User: The target is a winged helix-turn-helix transcriptional regulator from Bacteroidota.

Target sequence: MAITYEKKLPTVLNNGLGKFFEVISGKWKAFLLFHIHTGVKRPGQLQRIIPEADRRVLDQQLNELLIHGLLHKKIVEQKPLHVEYELTTIGESILPVLCKMNDWGDFYKEENERRSHNEK

Starting minibinder sequence: MEKLTYEEVLAKLKELYERMRNAETLEEKMEAYEEFKEFSKANIDSEPADSEEEAEVFKRAVYGMLDMMDKQYEKAKEEERQ

Modelled complex:
């Protein structure tokens, strides 16, 4: 299946990409999925490794990932409250796509630096 | 000296990070970063962990963040000299 983007206008006919971005849109969602996959599962731990993020925004994005079925929430203990997140099978399946997006982002960053360097 | 709760550690880290972002000069940003970095290391064990494995994964993630920030500031310092 071909993936098509209009640079000026998004297309509603590409529901796969539309759905993908609906699910993954959020400044921190890719970071959250990656780190939960590696074993950083507690909200406080996730906050600590993303110090730029507002805690309410992180909690909101974690909840959105839950609603979309990419995460499970596990209450490990209630006194004191100890919550952990885990990737679902669907959540695990998105990681190779995120890795490819990261690779392209790294390429683009290097290409921009190369263009600045070669400018005369 | 009383040990900080994890919530207190998070609040202080957020405060230090905001100082880094809001600093006007690279020198001021780097000074705030050094304080952030030292505080992060001093409180690396503040989060309760159920196992040595869980603790190690978390510590690796924290040090990974600091390494990335070190590289970011090293690059910024080189660019300012040019």
């Amino acid at each position: 299946m071909a993936i098509t983007y209009e640079k000026k206008l998004p297309t509603v006919l590409n529901n796969g990409l539309g759905k993908f971005f609906e699910v993954i849109s959020g400044k921190w969602k890719a970071f959250l999925l990656f780190h939960i996959h590696t074993g950083v599962k507690r909200p406080g731990q996730l906050q600590r490794i993303i110090p730029e993020a507002d805690r309410r925004v992180l909690d909101q994005q974690l909840n959105e990932l839950l609603i979309h079925g990419l995460l499970h929430k596990k209450i490990v203990e209630q006194k004191p409250l100890h919550v952990e997140y885990e990737l679902t099978t669907i959540g695990e399946s998105i990681l190779p796509v995120l890795c490819k997006m990261n690779d392209w982002g790294d390429f683009y960053k290097e290409e921009n630096e190369r263009r600045s360097h070669n400018e005369k | 000296m009383e040990k900080l709760t994890y919530e207190e550690v998070l609040a202080k880290l957020k405060e230090l990070y905001e100082r880094m972002r809001n600093a006007e000069t690279l020198e001021e940003k780097m000074e705030a970063y050094e304080e952030f970095k030292e505080f992060s290391k001093a409180n690396i064990d503040s989060e309760p962990a159920d196992s040595e494995e869980e603790a190690e994964v978390f510590k690796r993630a924290v040090y990974g963040m600091l390494d990335m920030m070190d590289k970011q500031y090293e690059k910024a310092k080189e660019e300012e000299r040019q």

Every structure and binding effect discussed here is computed rather than measured.

The first mutant puts E47L, D50E and E54N into the binder. Is it predicted to be better, worse or tied?

Reply: Far worse, so the starting binder remains the working design. Its E47, D50 and E54 all form salt bridges with target R42. The mutant cannot be placed reliably, but neutralizing positions 47 and 54 plausibly weakens the acidic cluster around that arginine.

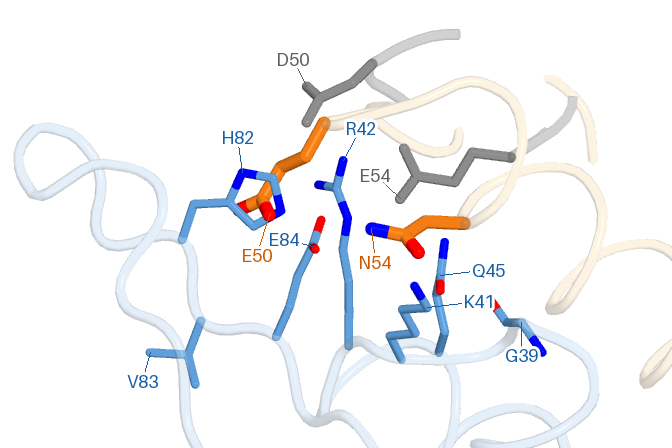
E54N and D50E overlaid on the earlier pose near target R42, Q45 and E84, with old side chains gray, new ones orange and target residues blue. Each close-up shows one of several predicted models, with close polar atoms joined by dashes; only those that persist from model to model count as bonds in the text.

User: Does K75R improve predicted binding, or is it a liability?

Reply: It's a serious liability. Binder K75, in helix 3, lies against target E113 and forms a salt bridge with it. Arginine keeps the charge, so its broader tip may be the problem, though there is no dependable structure to confirm that.

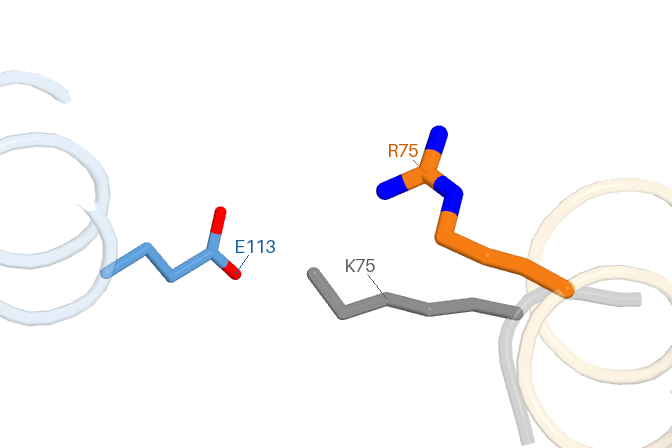
K75R overlaid on the earlier pose beside target E113.

User: Does M65R compromise modelled binding relative to the working design?

Reply: No, it's a large improvement, and it is carried forward. In helix 3, M65 rests against target I49 and P51. Arginine instead lies against I50, hydrogen-bonds to the I49 backbone and forms a salt bridge with target E52. Its long stem and charged tip seem to suit a hydrophobic patch bordered by an acid. Target P51 also gains contact with binder L10, L13 and K14 while losing Y17.

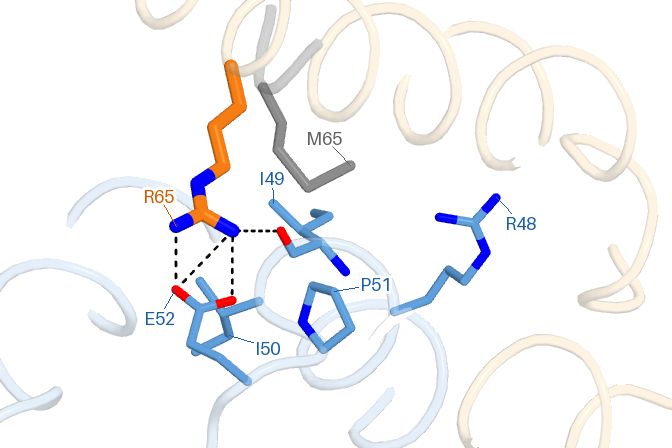
M65R with target I49, I50, P51 and E52.

User: Are A49V, S51T and V57I together harmful or helpful to the predicted complex?

Reply: Harmful. Binder loop positions 49 and 51 have little or no contact either way. In helix 3, V57 touches target G39 and V40, whereas isoleucine keeps only G39, and binder L10 and K14 lose interactions with target P51. The larger side chain may fit poorly, but it isn't tested alone.

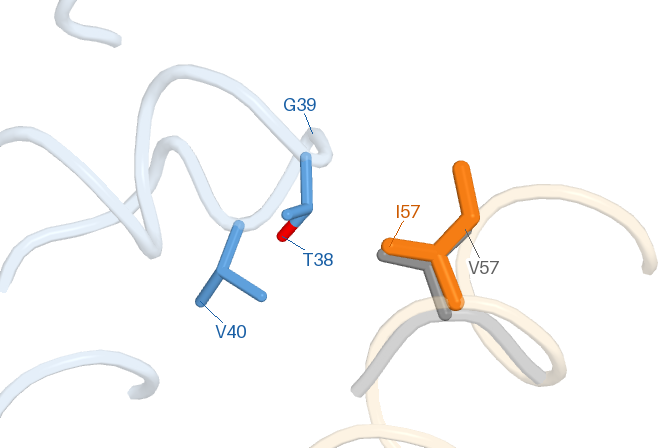
V57I beside target T38, G39 and V40.

User: How would you tag the prediction for Y6R, S46Q and E79F: better, worse or tie?

Reply: Better, and all three join the working design. E79F, in helix 3, removes an acid near target E113 and sets a ring against target H117, which may trade repulsion for useful packing. In helix 1, R6 keeps tyrosine's hydrogen bond to the target G44 backbone, though it sits near the target's positive R55. Binder position 46 loses a marginal contact with target R48. E79F is the most appealing explanation, but the credit belongs to the group.

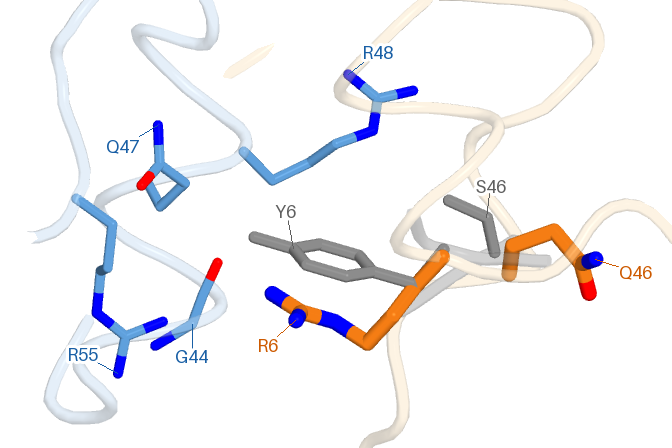
Y6R and S46Q with target G44, Q47, R48 and R55.

User: Do K14R, I44K and K75R improve computed binding, or are they a liability?

Reply: They're a major liability, and no trustworthy arrangement emerges. Binder K14 and I44 only graze the target, while K75 now pairs with target E110 and E113. K75R is a suspect given its earlier result, and a lysine at 44 might also repel target R48.

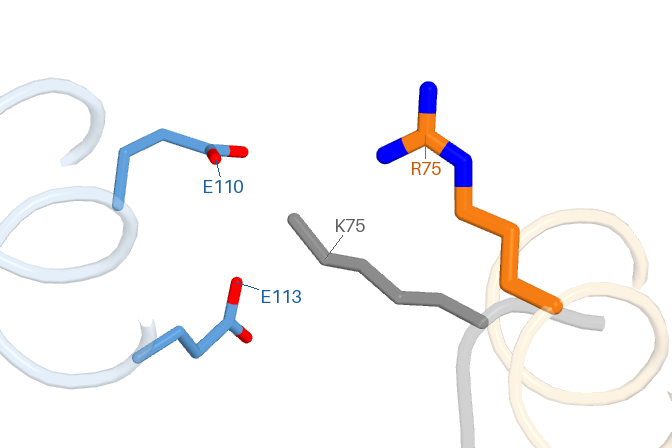
K75R superimposed on the earlier pose near target E110 and E113.

User: Is S40V expected to compromise binding?

Reply: Yes, it compromises it. S40, in helix 2, hydrogen-bonds to target R48 through both backbone and side chain. Valine has no hydroxyl and makes no lasting contact. Binder N43 picks up a backbone hydrogen bond to R48, but apparently that does not compensate.

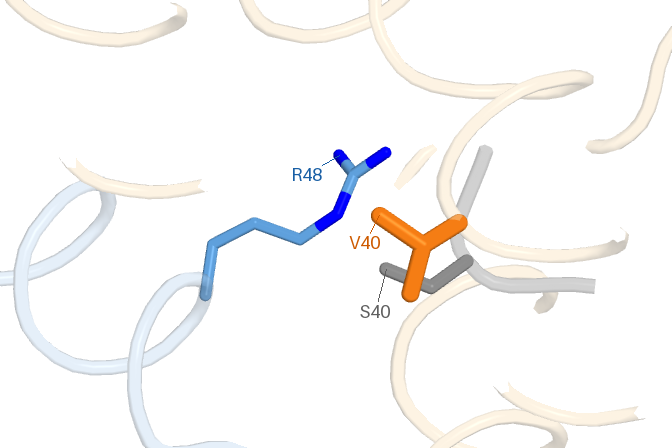
S40V beside target R48.

User: Do R6V, Y17T and Q82E harm or help the modelled complex?

Reply: They harm it greatly. Valine at binder position 6 loses the hydrogen bond to target G44. The terminal Q82 lies against target H117 and hydrogen-bonds to it, whereas glutamate hardly reaches it. Binder T17 still touches target E52, as tyrosine does, so the losses near the chain's ends seem the likelier causes.

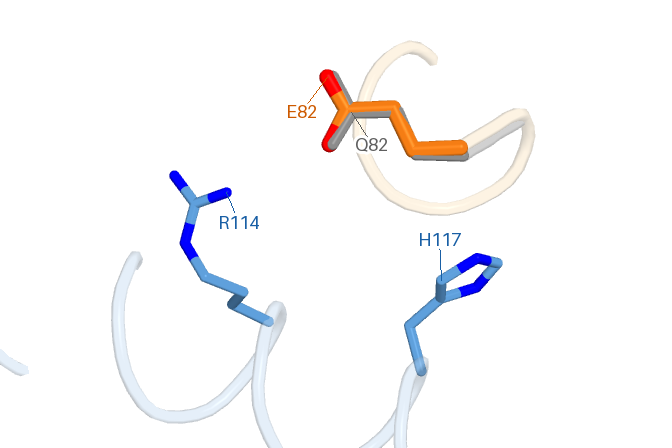
Q82E near target R114 and H117, with the old binder overlaid on the new pose.

User: Is a mutant with R6Y, I44V and A61P predicted to be better, worse or tied?

Reply: Far worse, with its placement uncertain. R6Y restores the starting residue, and binder I44 is peripheral. A61, however, sits within helix 3 against target I49. Proline lacks the backbone hydrogen a helix needs, so distortion there is a reasonable guess.

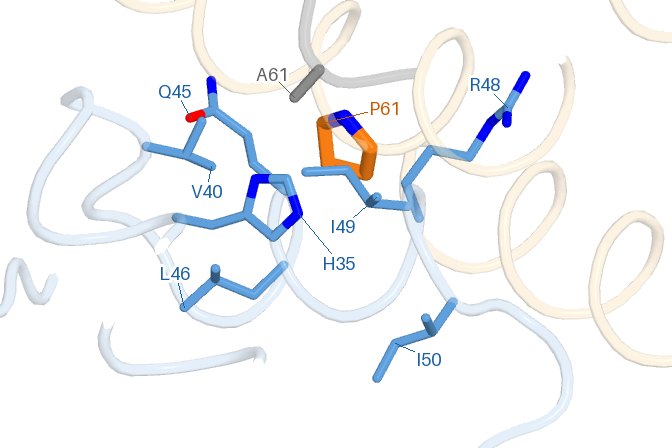
A61P overlaid on the earlier pose near target V40, Q45 and I49.

User: Does E54I improve predicted binding, or is it a liability?

Reply: It's a severe liability. E54, in helix 3, forms a salt bridge with target R42 and a hydrogen bond with target Q45. The mutant has no reliable bound structure, but an isoleucine side chain can supply neither. Those bonds apparently outweigh any repulsion from nearby target E84.

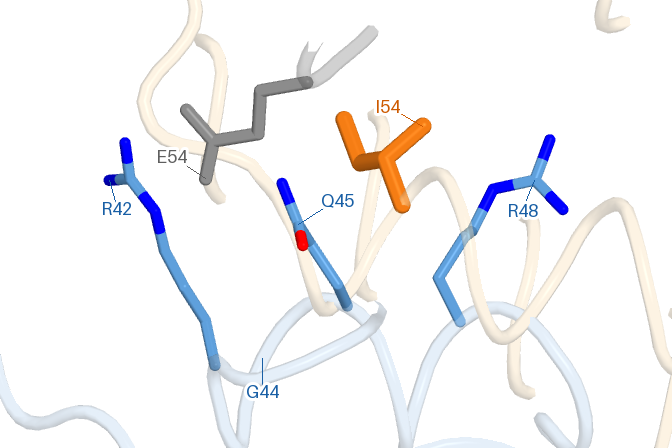
E54I superimposed on the earlier pose near target R42, Q45 and R48.

User: Does I44D compromise computed binding?

Reply: Yes, badly. Both residues only brush target R48 from helix 2, so the local contacts don't explain it. Elsewhere, binder R6 loses its bond to target G44, and binder L10 leaves target R48. Simply putting an acid near an arginine does not guarantee a salt bridge.

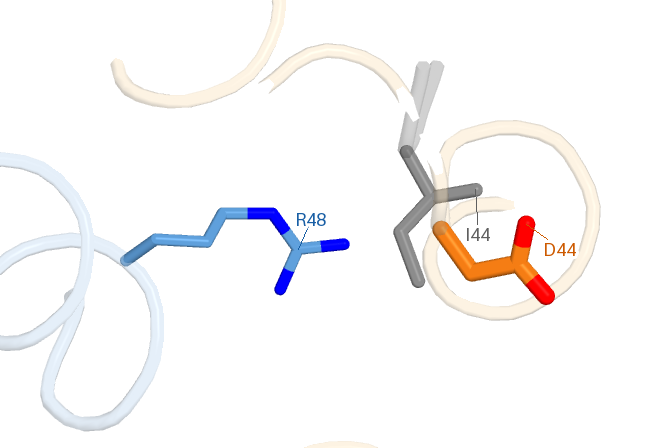
I44D beside target R48.

User: Is E54Y harmful or helpful to the predicted complex?

Reply: Very harmful, and the new contacts cannot be established. Tyrosine can hydrogen-bond, but it is bulky and uncharged. As with isoleucine, losing the salt bridge to target R42 is a likely cause.

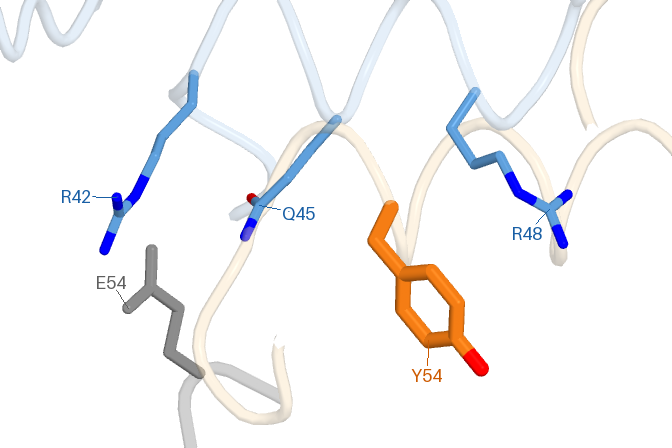
E54Y overlaid on the earlier pose near target R42, Q45 and R48.

User: Which tag fits the prediction for V9W, I44V and R65K: better, worse or tie?

Reply: Worse, by a wide margin. Binder K65 keeps the bond to the target I49 backbone and the bridge to E52, but loses arginine's packing against target I49 and I50. In helix 1, W9 gains firmer contact with target R48, while binder V44 loses touch and S40 loses its backbone bond to that arginine. Either reduced packing or a disturbance around R48 could be responsible.

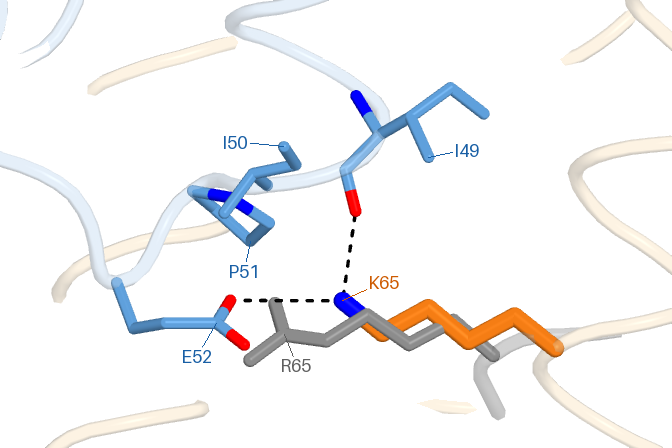
R65K with target I49, I50, P51 and E52.

User: Do L13V, E54N and Q82K improve modelled binding, or are they a liability?

Reply: They're a large liability. In helix 1, the shorter V13 keeps target P51 but no longer reaches R48. Binder N54 hydrogen-bonds to target Q45 and the G39 backbone but lacks the bridge to R42, and binder K82 lets go of target H117. Each swap gives something up, so none can take the blame alone.

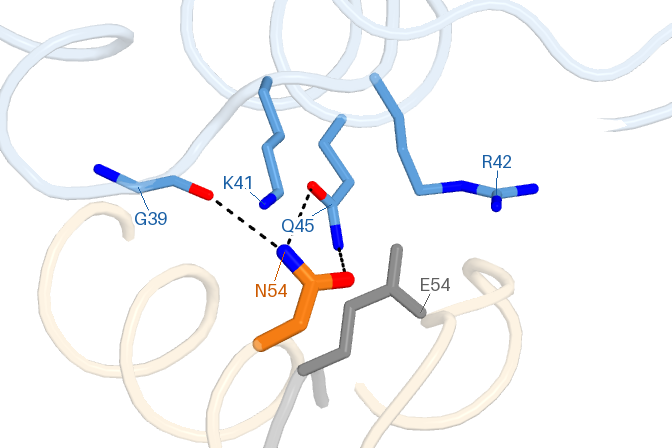
E54N with target G39, R42 and Q45.

User: Are L10I, L13M and E47L expected to compromise binding relative to the working design?

Reply: Yes, heavily, leaving no convincing fit. Binder L10 and L13 cover target R48 and P51, while loop residue E47 lies against target Q45 and R48 and hydrogen-bonds to the Q45 backbone. Leucine's side chain cannot make that bond, and the helix 1 swaps may also alter the packing.

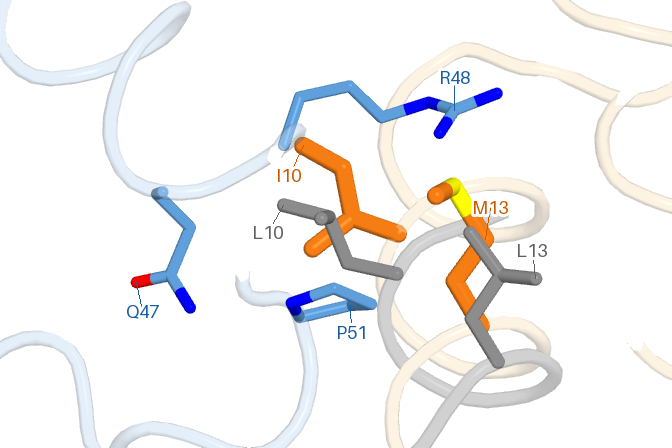
L10I and L13M overlaid on the earlier pose near target Q47, R48 and P51.

User: Does V62A harm or help the computed complex?

Reply: It harms it substantially. V62, in helix 3, sits against target I49, as do binder F58, A61 and R65. The mutant's position is unresolved, but alanine is probably too short to complete this hydrophobic cluster.

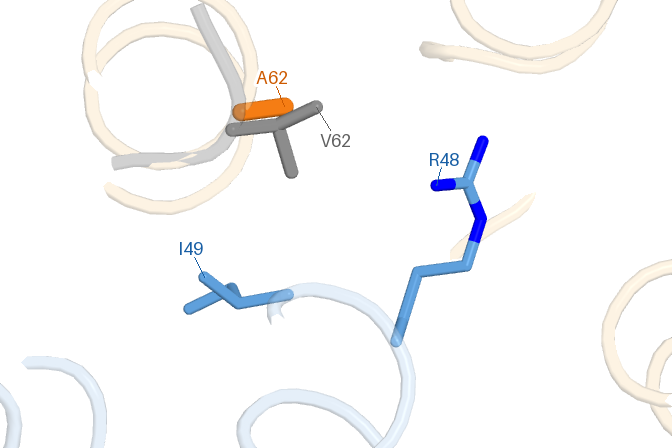
V62A superimposed on the earlier pose near target R48 and I49.

User: Is L10I alone predicted to be better, worse or tied?

Reply: Roughly tied, and the working design keeps leucine. Isoleucine touches the same target residues, Q47, R48 and P51, suggesting that either shape serves. Binder R6 and E47 lose hydrogen bonds to the target backbone and binder V9 gains contact with target R48, with little net effect.

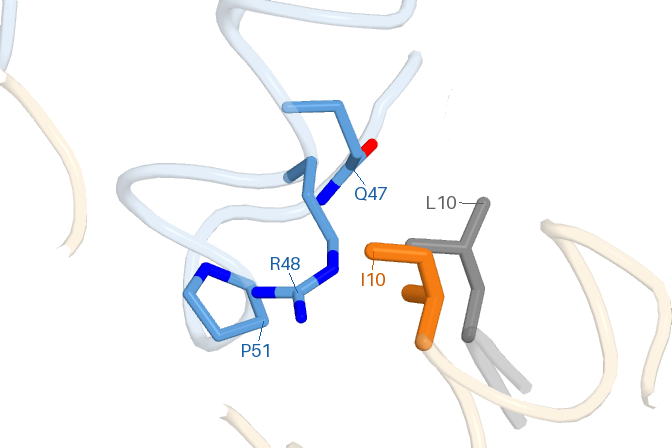
L10I with target Q47, R48 and P51.

User: Do L13I, F36L and E47M improve predicted binding, or are they a liability?

Reply: They're a heavy liability, with no clear bound arrangement. Binder L13 and helix 2 residue F36 both touch target P51, and the swaps change their shape or size. Methionine also lacks the carboxylate that binder E47 offers the target Q45 backbone. Any of these could contribute.

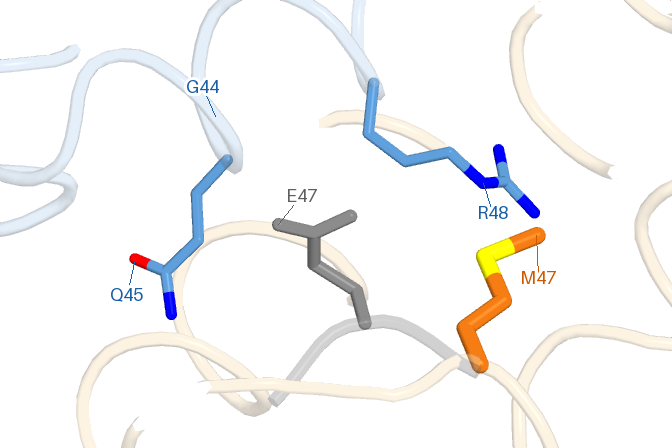
E47M overlaid on the earlier pose near target G44, Q45 and R48.

User: Which design is best overall?

Reply: The one carrying M65R, Y6R, S46Q and E79F, which is predicted to bind far better than the start.

Its sequence: MEKLTREEVLAKLKELYERMRNAETLEEKMEAYEEFKEFSKANIDQEPADSEEEAEVFKRAVYGRLDMMDKQYEKAKEFERQ

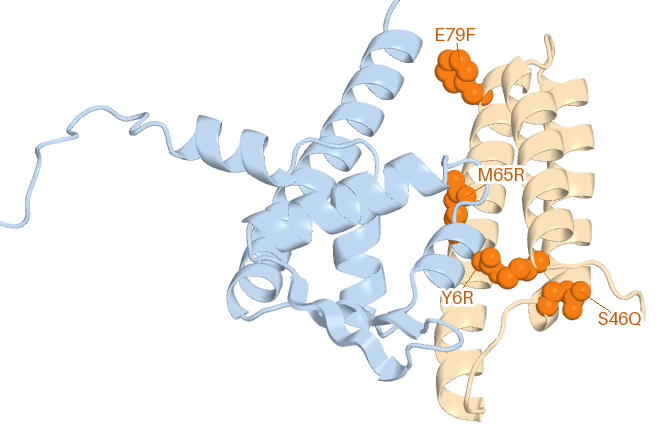
The whole final complex, with the target pale blue, the binder pale orange and side chains that differ from the start as orange spheres.

User: What does this target want from a binder?

Reply: The predictions favor hydrophobic cover over target R48 through P51, bordered by matched charges. Binder L10, L13, F36, F58, A61 and V62 provide that cover, with isoleucine tolerated at 10. Arginine at 65 is the clearest single gain, combining packing, a hydrogen bond to the target backbone and a salt bridge to target E52.

Around that center, they favor acids at binder positions 50 and especially 54 for target R42, glutamate at 47 for target Q45, serine at 40 for target R48, and lysine at 75 for target E110 and E113. A hydrogen-bond donor at 6 for target G44, and F79 and Q82 against target H117, also look useful, though that evidence comes from combined swaps.

The predictions argue against removing the charge at binder position 54, shrinking V62, or placing valine at 40, aspartate at 44 or arginine at 75. Proline within helix 3 is probably best avoided too.